Target, a DnaA C-terminal domain-containing protein from a candidate division WWE3 bacterium: MITTKIPYNRKVGLNICNNFLKLIDKNNITYLDLVFKTNEREAIGRRILIIIFLLEEYSIEGIVGKLKCGKSTVSIIKKDLSLYKGSREDLLTFLAKVYYEQFGKRKTLQTGGSRTISGTKQLFGLGNHNSDDNKPVPMYRI

Starting binder, a nanobody: QVQLVESGGGLVQAEGSLRLSCLVSGDVFFFIFIGWYRQAPGKQREFVARIAFDGSTEYADSVRGRFTISKDNSKKTLYLQMGSLQPEDTAVYYCRLLARTIYWGQGTQVTVSS

Predicted structure:
């Protein structure tokens, strides 16, 4: 057998990642732990939040202050979003659902007004709730 | 099932004030954003004001300093206090909630006469 190495390049790497994401489901979700490092997953979560805030028309400066992220990161994502040709409302609805799922069963924000967002870790930290999925979620705040 | 019901619209003279209310009913345990949008005849719907889940507020430049968004958690009600109203503020005002999905109210008419 003549062995021909498949040339690795940026396009091949992107396609492999996209194919992995298309094939992942609940039966193989633990493969994420091998494929994505913890810091890479955190960065992806932060980017999802940045996109949500950009779709809600927050300024770059506003997002930087709220999410404790780099201005260049937000600027790059804003440029990428400006080239996005799909429905912004559908994108927002999907990303909001992704964000909402981190609460599990029907959670509420803690008391209003005083919580400072110091980065994605605080956004995902969710206060003092019990993680039992079968228990009722505490009252929500509007 | 989540429902948003706006009230408090009406006819008001220029430089007048009006307070809109949006009652949130149903199983809403968490929101990402809640706020107000408006649509004048023949124009696209535009952002007015919102409260994010961290309690911070944001306003469109056209209303900053004149409008104040607030909420009363015990009444499950969102408010928009509108001051120094001008004829260009005439629109249907919509309450919008981003939670598990996007919810819209049916709107309340605000008409500012000169």
């Amino acid at each position: 057998m003549i062995t021909t190495k498949i040339p690795y390049n940026r396009k091949v790497g992107l396609n492999i990642c996209n194919n992995f994401l298309k094939l992942i489901d609940k039966n193989n979700i633990t493969y994420l732990d091998l494929v994505f490092k913890t810091n890479e997953r955190e960065a992806i979560g932060r980017r999802i939040l940045i996109i949500i805030f950009l779709l809600e028309e927050y300024s770059i400066e506003g997002i930087v202050g709220k999410l404790k992220c780099g201005k260049s990161t937000v600027s790059i994502i804003k440029k990428d979003l400006s080239l996005y040709k799909g429905s912004r409302e559908d994108l927002l609805t999907f990303l909001a659902k992704v964000y909402y799922e981190q609460f599990g069963k029907r959670k509420t924000l803690q008391t209003g007004g005083s919580r400072t967002i110091s980065g994605t870790k605080q956004l995902f930290g969710l206060g003092n709730h019990n993680s039992d999925d079968n228990k009722p979620v505490p009252m929500y705040r509007i | 099932q989540v429902q948003l019901v706006e009230s408090g619209g009406g006819l008001v003279q220029a430089e007048g004030s009006l307070r809109l209310s949006c009652l949130v009913s149903g199983d809403v345990f968490f929101f990402i954003f809640i706020g107000w949008y408006r649509q004048a005849p023949g124009k696209q719907r535009e952002f007015v004001a919102r409260i994010a889940f961290d309690g911070s507020t944001e306003y469109a430049d056209s209303v900053r300093g004149r409008f104040t968004i607030s909420k009363d958690n015990s009444k499950k009600t969102l408010y928009l206090q509108m001051g120094s109203l001008q004829p260009e503020d005439t629109a249907v005002y919509y309450c919008r909630l981003l939670a598990r999905t996007i919810y819209w109210g049916q709107g309340t008419q605000v008409t500012v006469s000169s």

The site is a largely helical surface where the target's Ile52, Phe53, Tyr58, Leu92, Ala96, Tyr99, Tyr100 and Phe103 offer hydrophobic contact, bordered by its charged Glu56, Lys66 and Glu101. All three nanobody CDR loops reach it. Numbering runs sequentially along each chain, not by an antibody scheme.

Every structure and outcome here is a model's prediction, unchecked by experiment. Each candidate mutates the incumbent, the best binder so far, and is compared with it.

Q: In CDR1, Phe30 rests against target Tyr99, Tyr100 and Phe103. In CDR2, Arg50 lies against target Tyr58, salt-bridges to target Glu56 and hydrogen-bonds to its backbone. What do F30M and R50N do?

A: The calculation favors the pair, and this candidate becomes the incumbent. In a shifted pose, Met30 touches target Tyr100, Phe103 and Gly119, and its backbone hydrogen-bonds to Tyr100. Asn50 keeps Tyr58 and hydrogen-bonds to both side chain and backbone of Glu56. Binder Ala52 gains contacts with target Phe53 and Tyr58. A shorter polar residue may let CDR2 settle closer, though neither mutation can be credited alone.

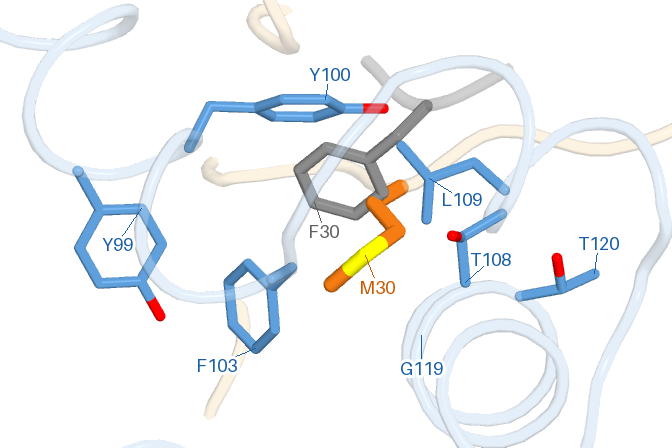
F30M near target Tyr99, Tyr100 and Phe103, with the old side chain gray, the new one orange and target residues blue. In every panel, a dashed line is a polar contact in that particular model; the text goes by what most predictions agree on, which may be fewer bonds.

Q: Binder Asn50 now hydrogen-bonds to target Glu56, and Arg100 in CDR3 leans on target Tyr100. How do N50A and R100T fare?

A: They are strongly disfavored, and the model cannot place the binder reliably. Alanine has no side-chain hydrogen bonds to offer, and threonine has little of arginine's reach. Either loss could matter.

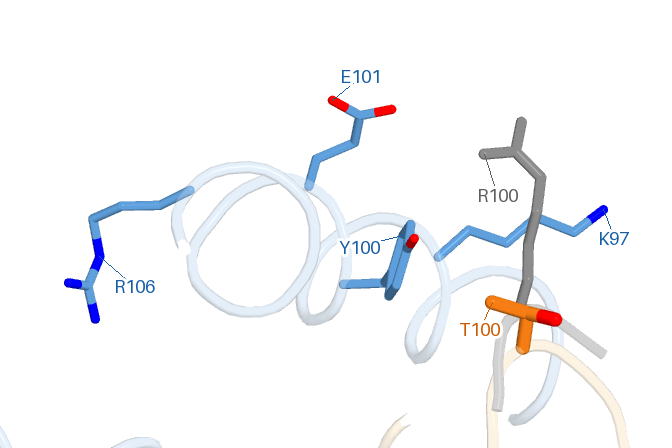
R100T near target Lys97, Tyr100 and Glu101.

Q: Binder Phe31 touches target Gln122 and Leu123. What if F31W accompanies N50A, which removes the amide bonded to target Glu56?

A: The calculation strongly disfavors this candidate and finds no dependable pose. N50A recurring in poor candidates casts suspicion on losing the amide, but tryptophan's bulk could also contribute.

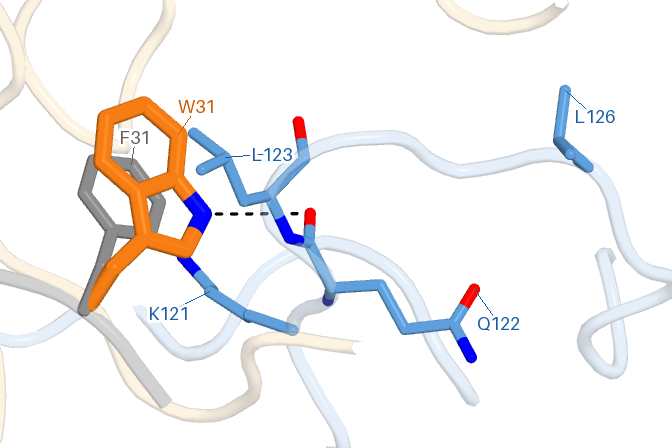
F31W near target Gln122 and Leu123.

Q: Binder Ser56 hydrogen-bonds to target Lys66 and, through the backbone, to target Tyr58. Binder Arg96 salt-bridges to target Glu56. What follows from S56K and R96D?

A: The pair is heavily disfavored, with no trustworthy placement. In the incumbent's pose, lysine would face lysine and aspartate would face glutamate, so charge repulsion is a plausible cause at either spot.

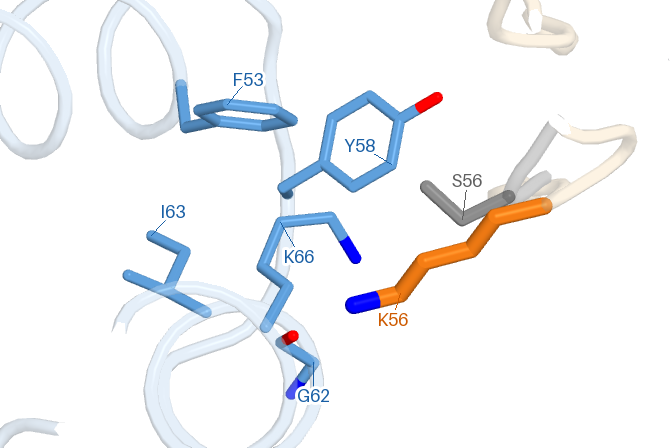
S56K laid onto the incumbent's pose, near target Tyr58 and Lys66.

Q: Binder Asn50 meets target Glu56 and Tyr58, while binder Arg100 meets target Tyr100. How does the calculation treat N50F with R100K?

A: It disfavors them by a wide margin, and the binding pose is uncertain. Lysine preserves the positive charge, whereas phenylalanine puts a bulky ring with no hydrogen-bond donor beside an acid. That makes N50F the likelier cause, without isolating it.

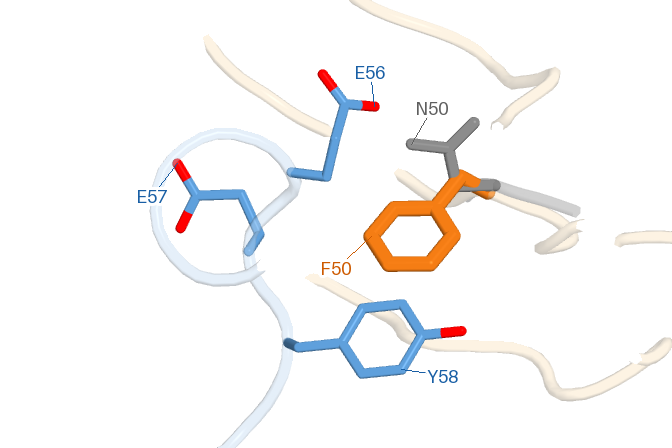
N50F near target Glu56, Glu57 and Tyr58.

Q: Binder Ala52 touches target Phe53 and Tyr58, with a backbone hydrogen bond to the latter. Binder Glu58 also touches target Tyr58 and hydrogen-bonds to target Ser59. What comes of A52V and E58L?

A: This candidate is disfavored. Both new side chains touch Tyr58, but Val52 loses Phe53 and the backbone bond, and Leu58 cannot bond to Ser59. Binder Asn50 also loses its hold on the Glu56 backbone. Added grease apparently does not make up for the lost hydrogen bonds.

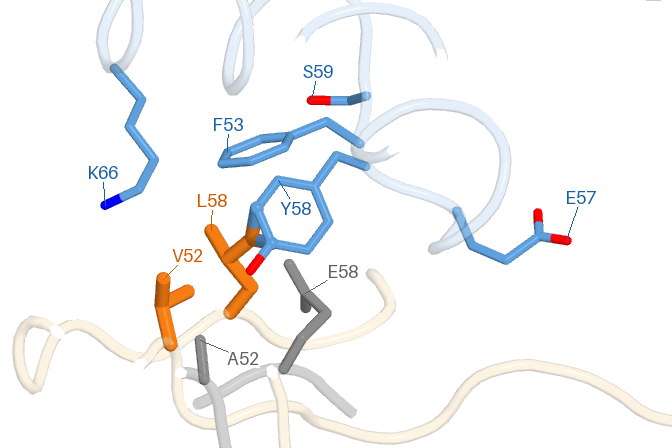
A52V and E58L near target Phe53, Tyr58 and Ser59.

Q: Binder Ile32 sits against target Ala96 and Tyr99, and binder Phe53 against target Phe53, Tyr99 and Met139. What is the effect of I32L and F53M?

A: Favored by the calculation, this candidate takes over as incumbent, carrying F30M and R50N with it. The pose shifts: Leu32 adds target Tyr100 to its partners, and Met53 lies against target Tyr99 and Phe103. Binder Ala99 also reaches Tyr100, although Met30 loses its backbone bond there. Flexible, nonaromatic side chains may fit better among the target's rings, but the two contributions cannot be separated.

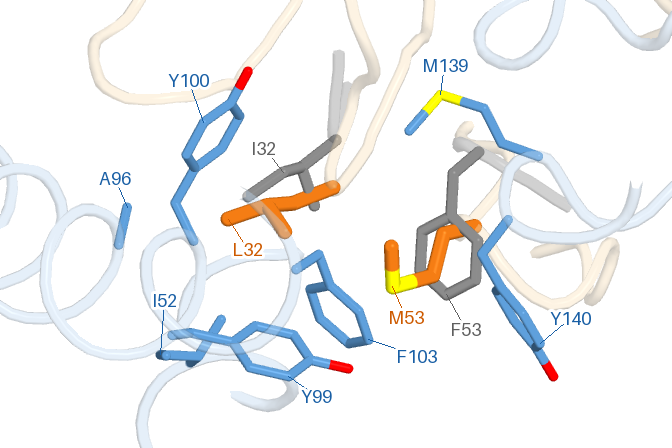
F53M and I32L near target Ala96, Tyr99, Tyr100 and Phe103.

Q: Binder Phe33 spans target Ile52, Phe53, Glu56 and Tyr58. Binder Arg100 touches target Tyr100 and now salt-bridges to target Glu101. How do F33I and R100W compare?

A: They are sharply disfavored. In an altered pose, Ile33 keeps only Phe53 and Glu56. Trp100 touches target Lys97, Tyr100 and Glu101 and makes a backbone hydrogen bond to Lys97, but the salt bridge is gone. Its new contacts probably cannot offset the lost charge pair and the reduced coverage at position 33.

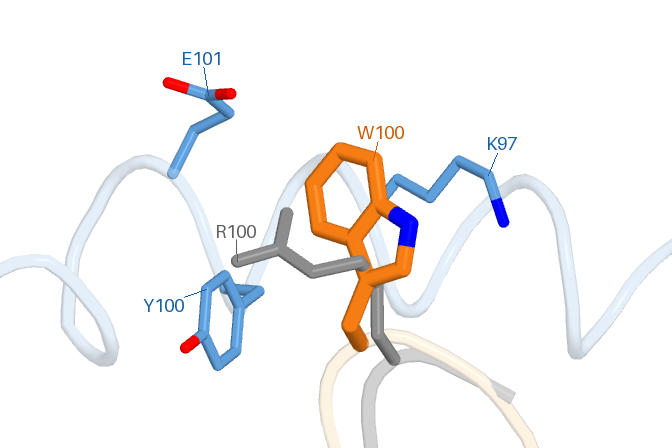
R100W near target Lys97, Tyr100 and Glu101.

Q: Binder Phe29 touches target Gly119 and shares a backbone hydrogen bond with target Leu123. Binder Glu58 engages target Tyr58 and Ser59. What happens with F29W and E58Y?

A: The calculation comes down strongly against them. Trp29 trades its partners for target Tyr100, Arg106 and Tyr140. Tyr58 of the binder touches target Glu57 and Tyr58 but bonds only to the backbone of Ser59. Binder Asn50 loses Tyr58 and the Glu56 backbone, suggesting that CDR2 is less well seated.

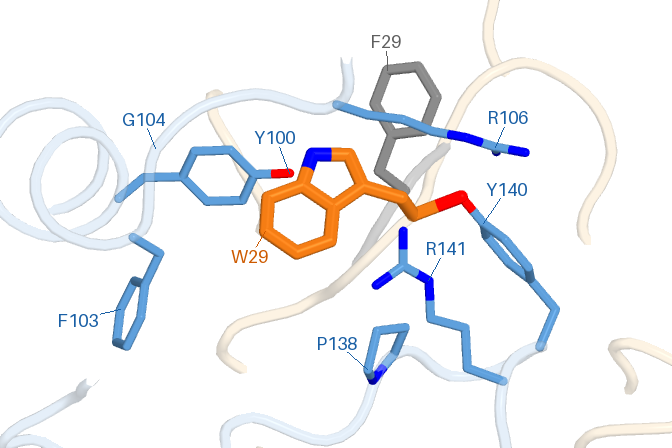
F29W near target Tyr100, Arg106 and Tyr140, with the old binder laid onto the new pose.

Q: Binder Asn50 and Glu58 both contact target Tyr58, while hydrogen-bonding to target Glu56 and Ser59 respectively. What about N50T and E58R?

A: The pair is strongly disfavored. Thr50 only grazes Tyr58 and no longer bonds to Glu56. Arg58 bonds to the backbone of target Glu56 and Glu57 instead of Ser59, and binder Ala52 loses its contacts with Phe53 and Tyr58. Polarity alone seems insufficient here; length and geometry probably matter too.

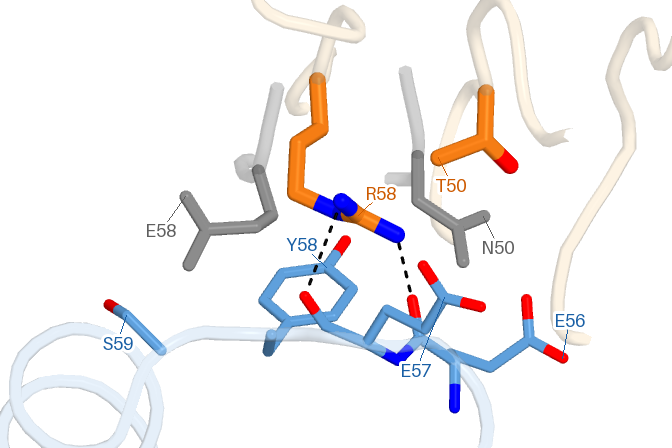
E58R and N50T near target Glu56, Glu57, Tyr58 and Ser59.

Q: Binder Leu32 nestles among target Ala96, Tyr99 and Tyr100, and binder Ser56 hydrogen-bonds to target Tyr58 and Lys66. Where do L32Y and S56Y lead?

A: They lead to a heavily disfavored candidate with a shifted pose. Tyr32 loses Ala96. Tyr56 keeps the backbone bond and touches target Tyr58, Gly62 and Lys66, but no longer hydrogen-bonds to the lysine. Binder Met53 also loses target Phe103, so the rings may be holding the surfaces apart.

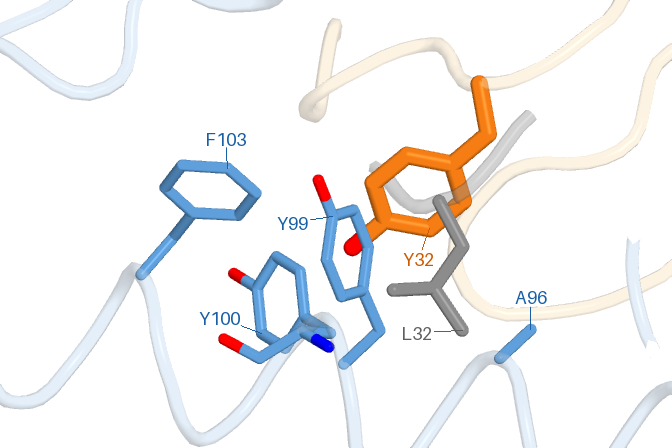
L32Y near target Ala96, Tyr99 and Tyr100.

Q: With binder Leu32 against target Ala96, Tyr99 and Tyr100, and binder Asn50 bonded to target Glu56, how are L32F and N50T judged?

A: The calculation strongly disfavors them. Like tyrosine, Phe32 keeps the target's tyrosines but misses Ala96, hinting that a ring fits this spot poorly. Thr50 touches target Tyr58 without bonding to Glu56, and the salt bridge from binder Arg100 to target Glu101 disappears.

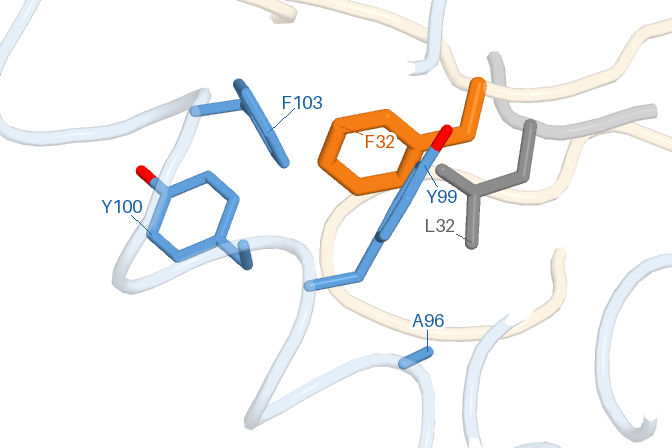
L32F near target Ala96, Tyr99 and Tyr100.

Q: Binder Glu58 hydrogen-bonds to target Ser59, and binder Arg96 pairs with target Glu56. What do E58L and R96H bring?

A: This candidate is disfavored by a large margin. Leu58 touches target Glu57 and Tyr58 without bonding to Ser59. His96, shorter than arginine and mostly neutral, scarcely reaches Glu56. Binder Asn50 again loses the Glu56 backbone, so a weakened polar network is the likely cost.

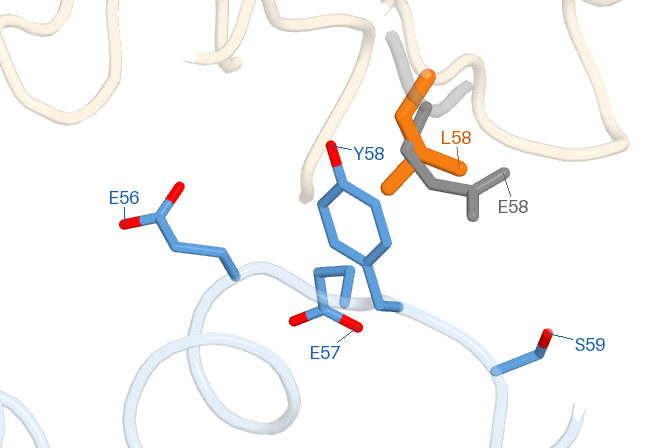
E58L near target Glu57, Tyr58 and Ser59.

Q: Binder Ala52 touches target Phe53 and backbone-bonds to target Tyr58, while binder Glu58 bonds to target Ser59. How does A52W fare alongside E58L?

A: The combination is strongly disfavored. Trp52 reaches target Phe53, Lys66 and Tyr99 but gives up the backbone bond, as valine did, and Leu58 again loses Ser59. Bulk at position 52 may keep CDR2 from lying close, though E58L accompanies both substitutions and clouds the comparison.

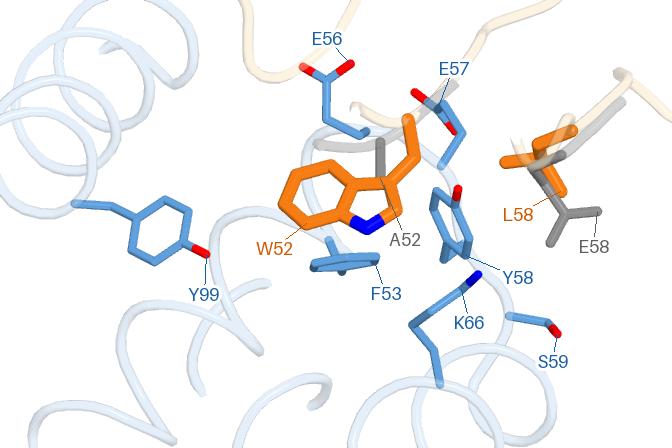
A52W and E58L near target Phe53, Tyr58, Ser59, Lys66 and Tyr99.

Q: Binder Leu32 contacts target Ala96, Tyr99 and Tyr100, and binder Leu98 contacts target Glu56, Leu92 and Ala96. What results from L32W and L98W?

A: The calculation heavily disfavors them, and no reliable pose emerges. Both leucines border the same target alanine, so a pair of tryptophans probably overcrowds that stretch of helix.

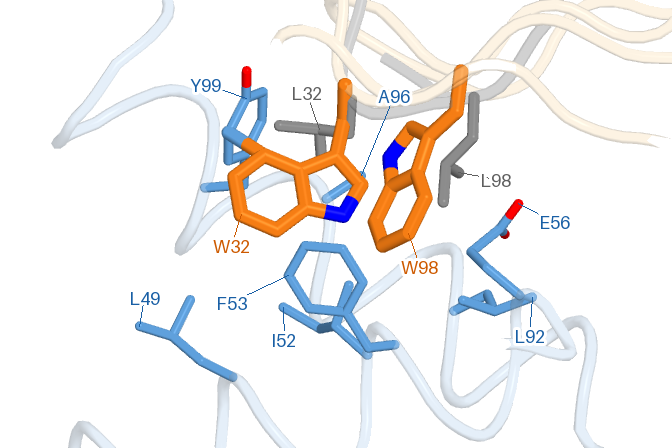
L98W and L32W near target Glu56, Leu92, Ala96 and Tyr99.

Q: Binder Ile51 just brushes target Tyr58, which binder Glu58 touches while bonding to target Ser59. What is the verdict on I51V and E58P?

A: They are strongly disfavored. Val51 makes no consistent target contact, and Pro58 keeps Tyr58 but loses Ser59. Binder Ala52 also loses its backbone bond to Tyr58. Proline lacks both a carboxylate and a backbone NH, which may disturb this edge of CDR2.

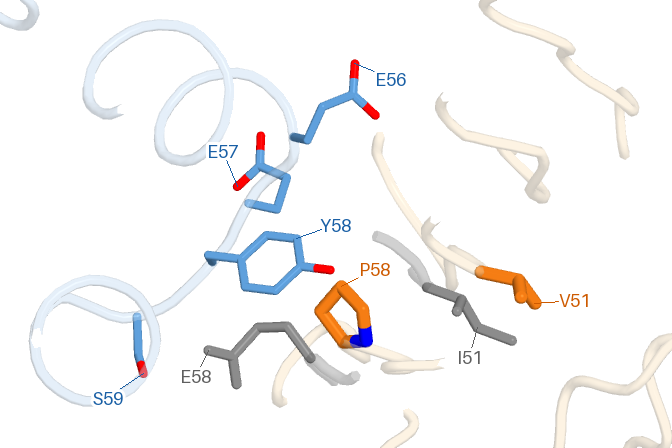
E58P and I51V near target Glu57, Tyr58 and Ser59.

The best design overall carries F30M, I32L, R50N and F53M. The calculation strongly favors it over the start, although its predicted interface is only moderately confident.

Final binder: QVQLVESGGGLVQAEGSLRLSCLVSGDVFMFLFIGWYRQAPGKQREFVANIAMDGSTEYADSVRGRFTISKDNSKKTLYLQMGSLQPEDTAVYYCRLLARTIYWGQGTQVTVSS

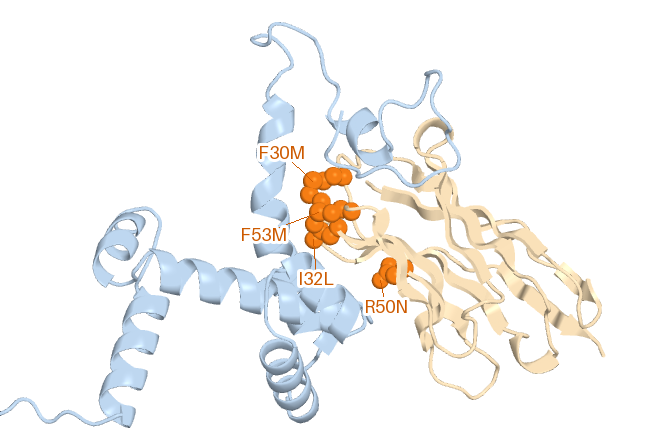
The whole final complex, with the target pale blue, the binder pale orange and side chains that differ from the start as orange spheres.

Since mutations always come in pairs, preferences at single positions are inferences. On the hydrophobic face formed by target Ala96, Tyr99, Tyr100 and Phe103, the predictions favor flexible, medium-sized binder side chains: Met30, Leu32 and Met53, with Leu98 alongside. They also favor retaining binder Phe33 across target Ile52, Phe53 and Tyr58, and Phe29 and Phe31 near target Leu123.

Along the target's Glu56 to Ser59 stretch, the predictions favor precise hydrogen bonding. Binder Asn50 engages target Glu56, small Ala52 and Ser56 make backbone bonds to target Tyr58, and Glu58 holds target Ser59. Complementary charges complete the modelled interface, pairing binder Arg96, Asp54 and Arg100 with target Glu56, Lys66 and Glu101 respectively.

The predictions argue against aromatic rings at binder position 32, added bulk at 52, like charges facing each other, and giving up the hydrogen bonds of Asn50 or Glu58. A larger side chain that touches more of the target is not favored when the surrounding contacts loosen.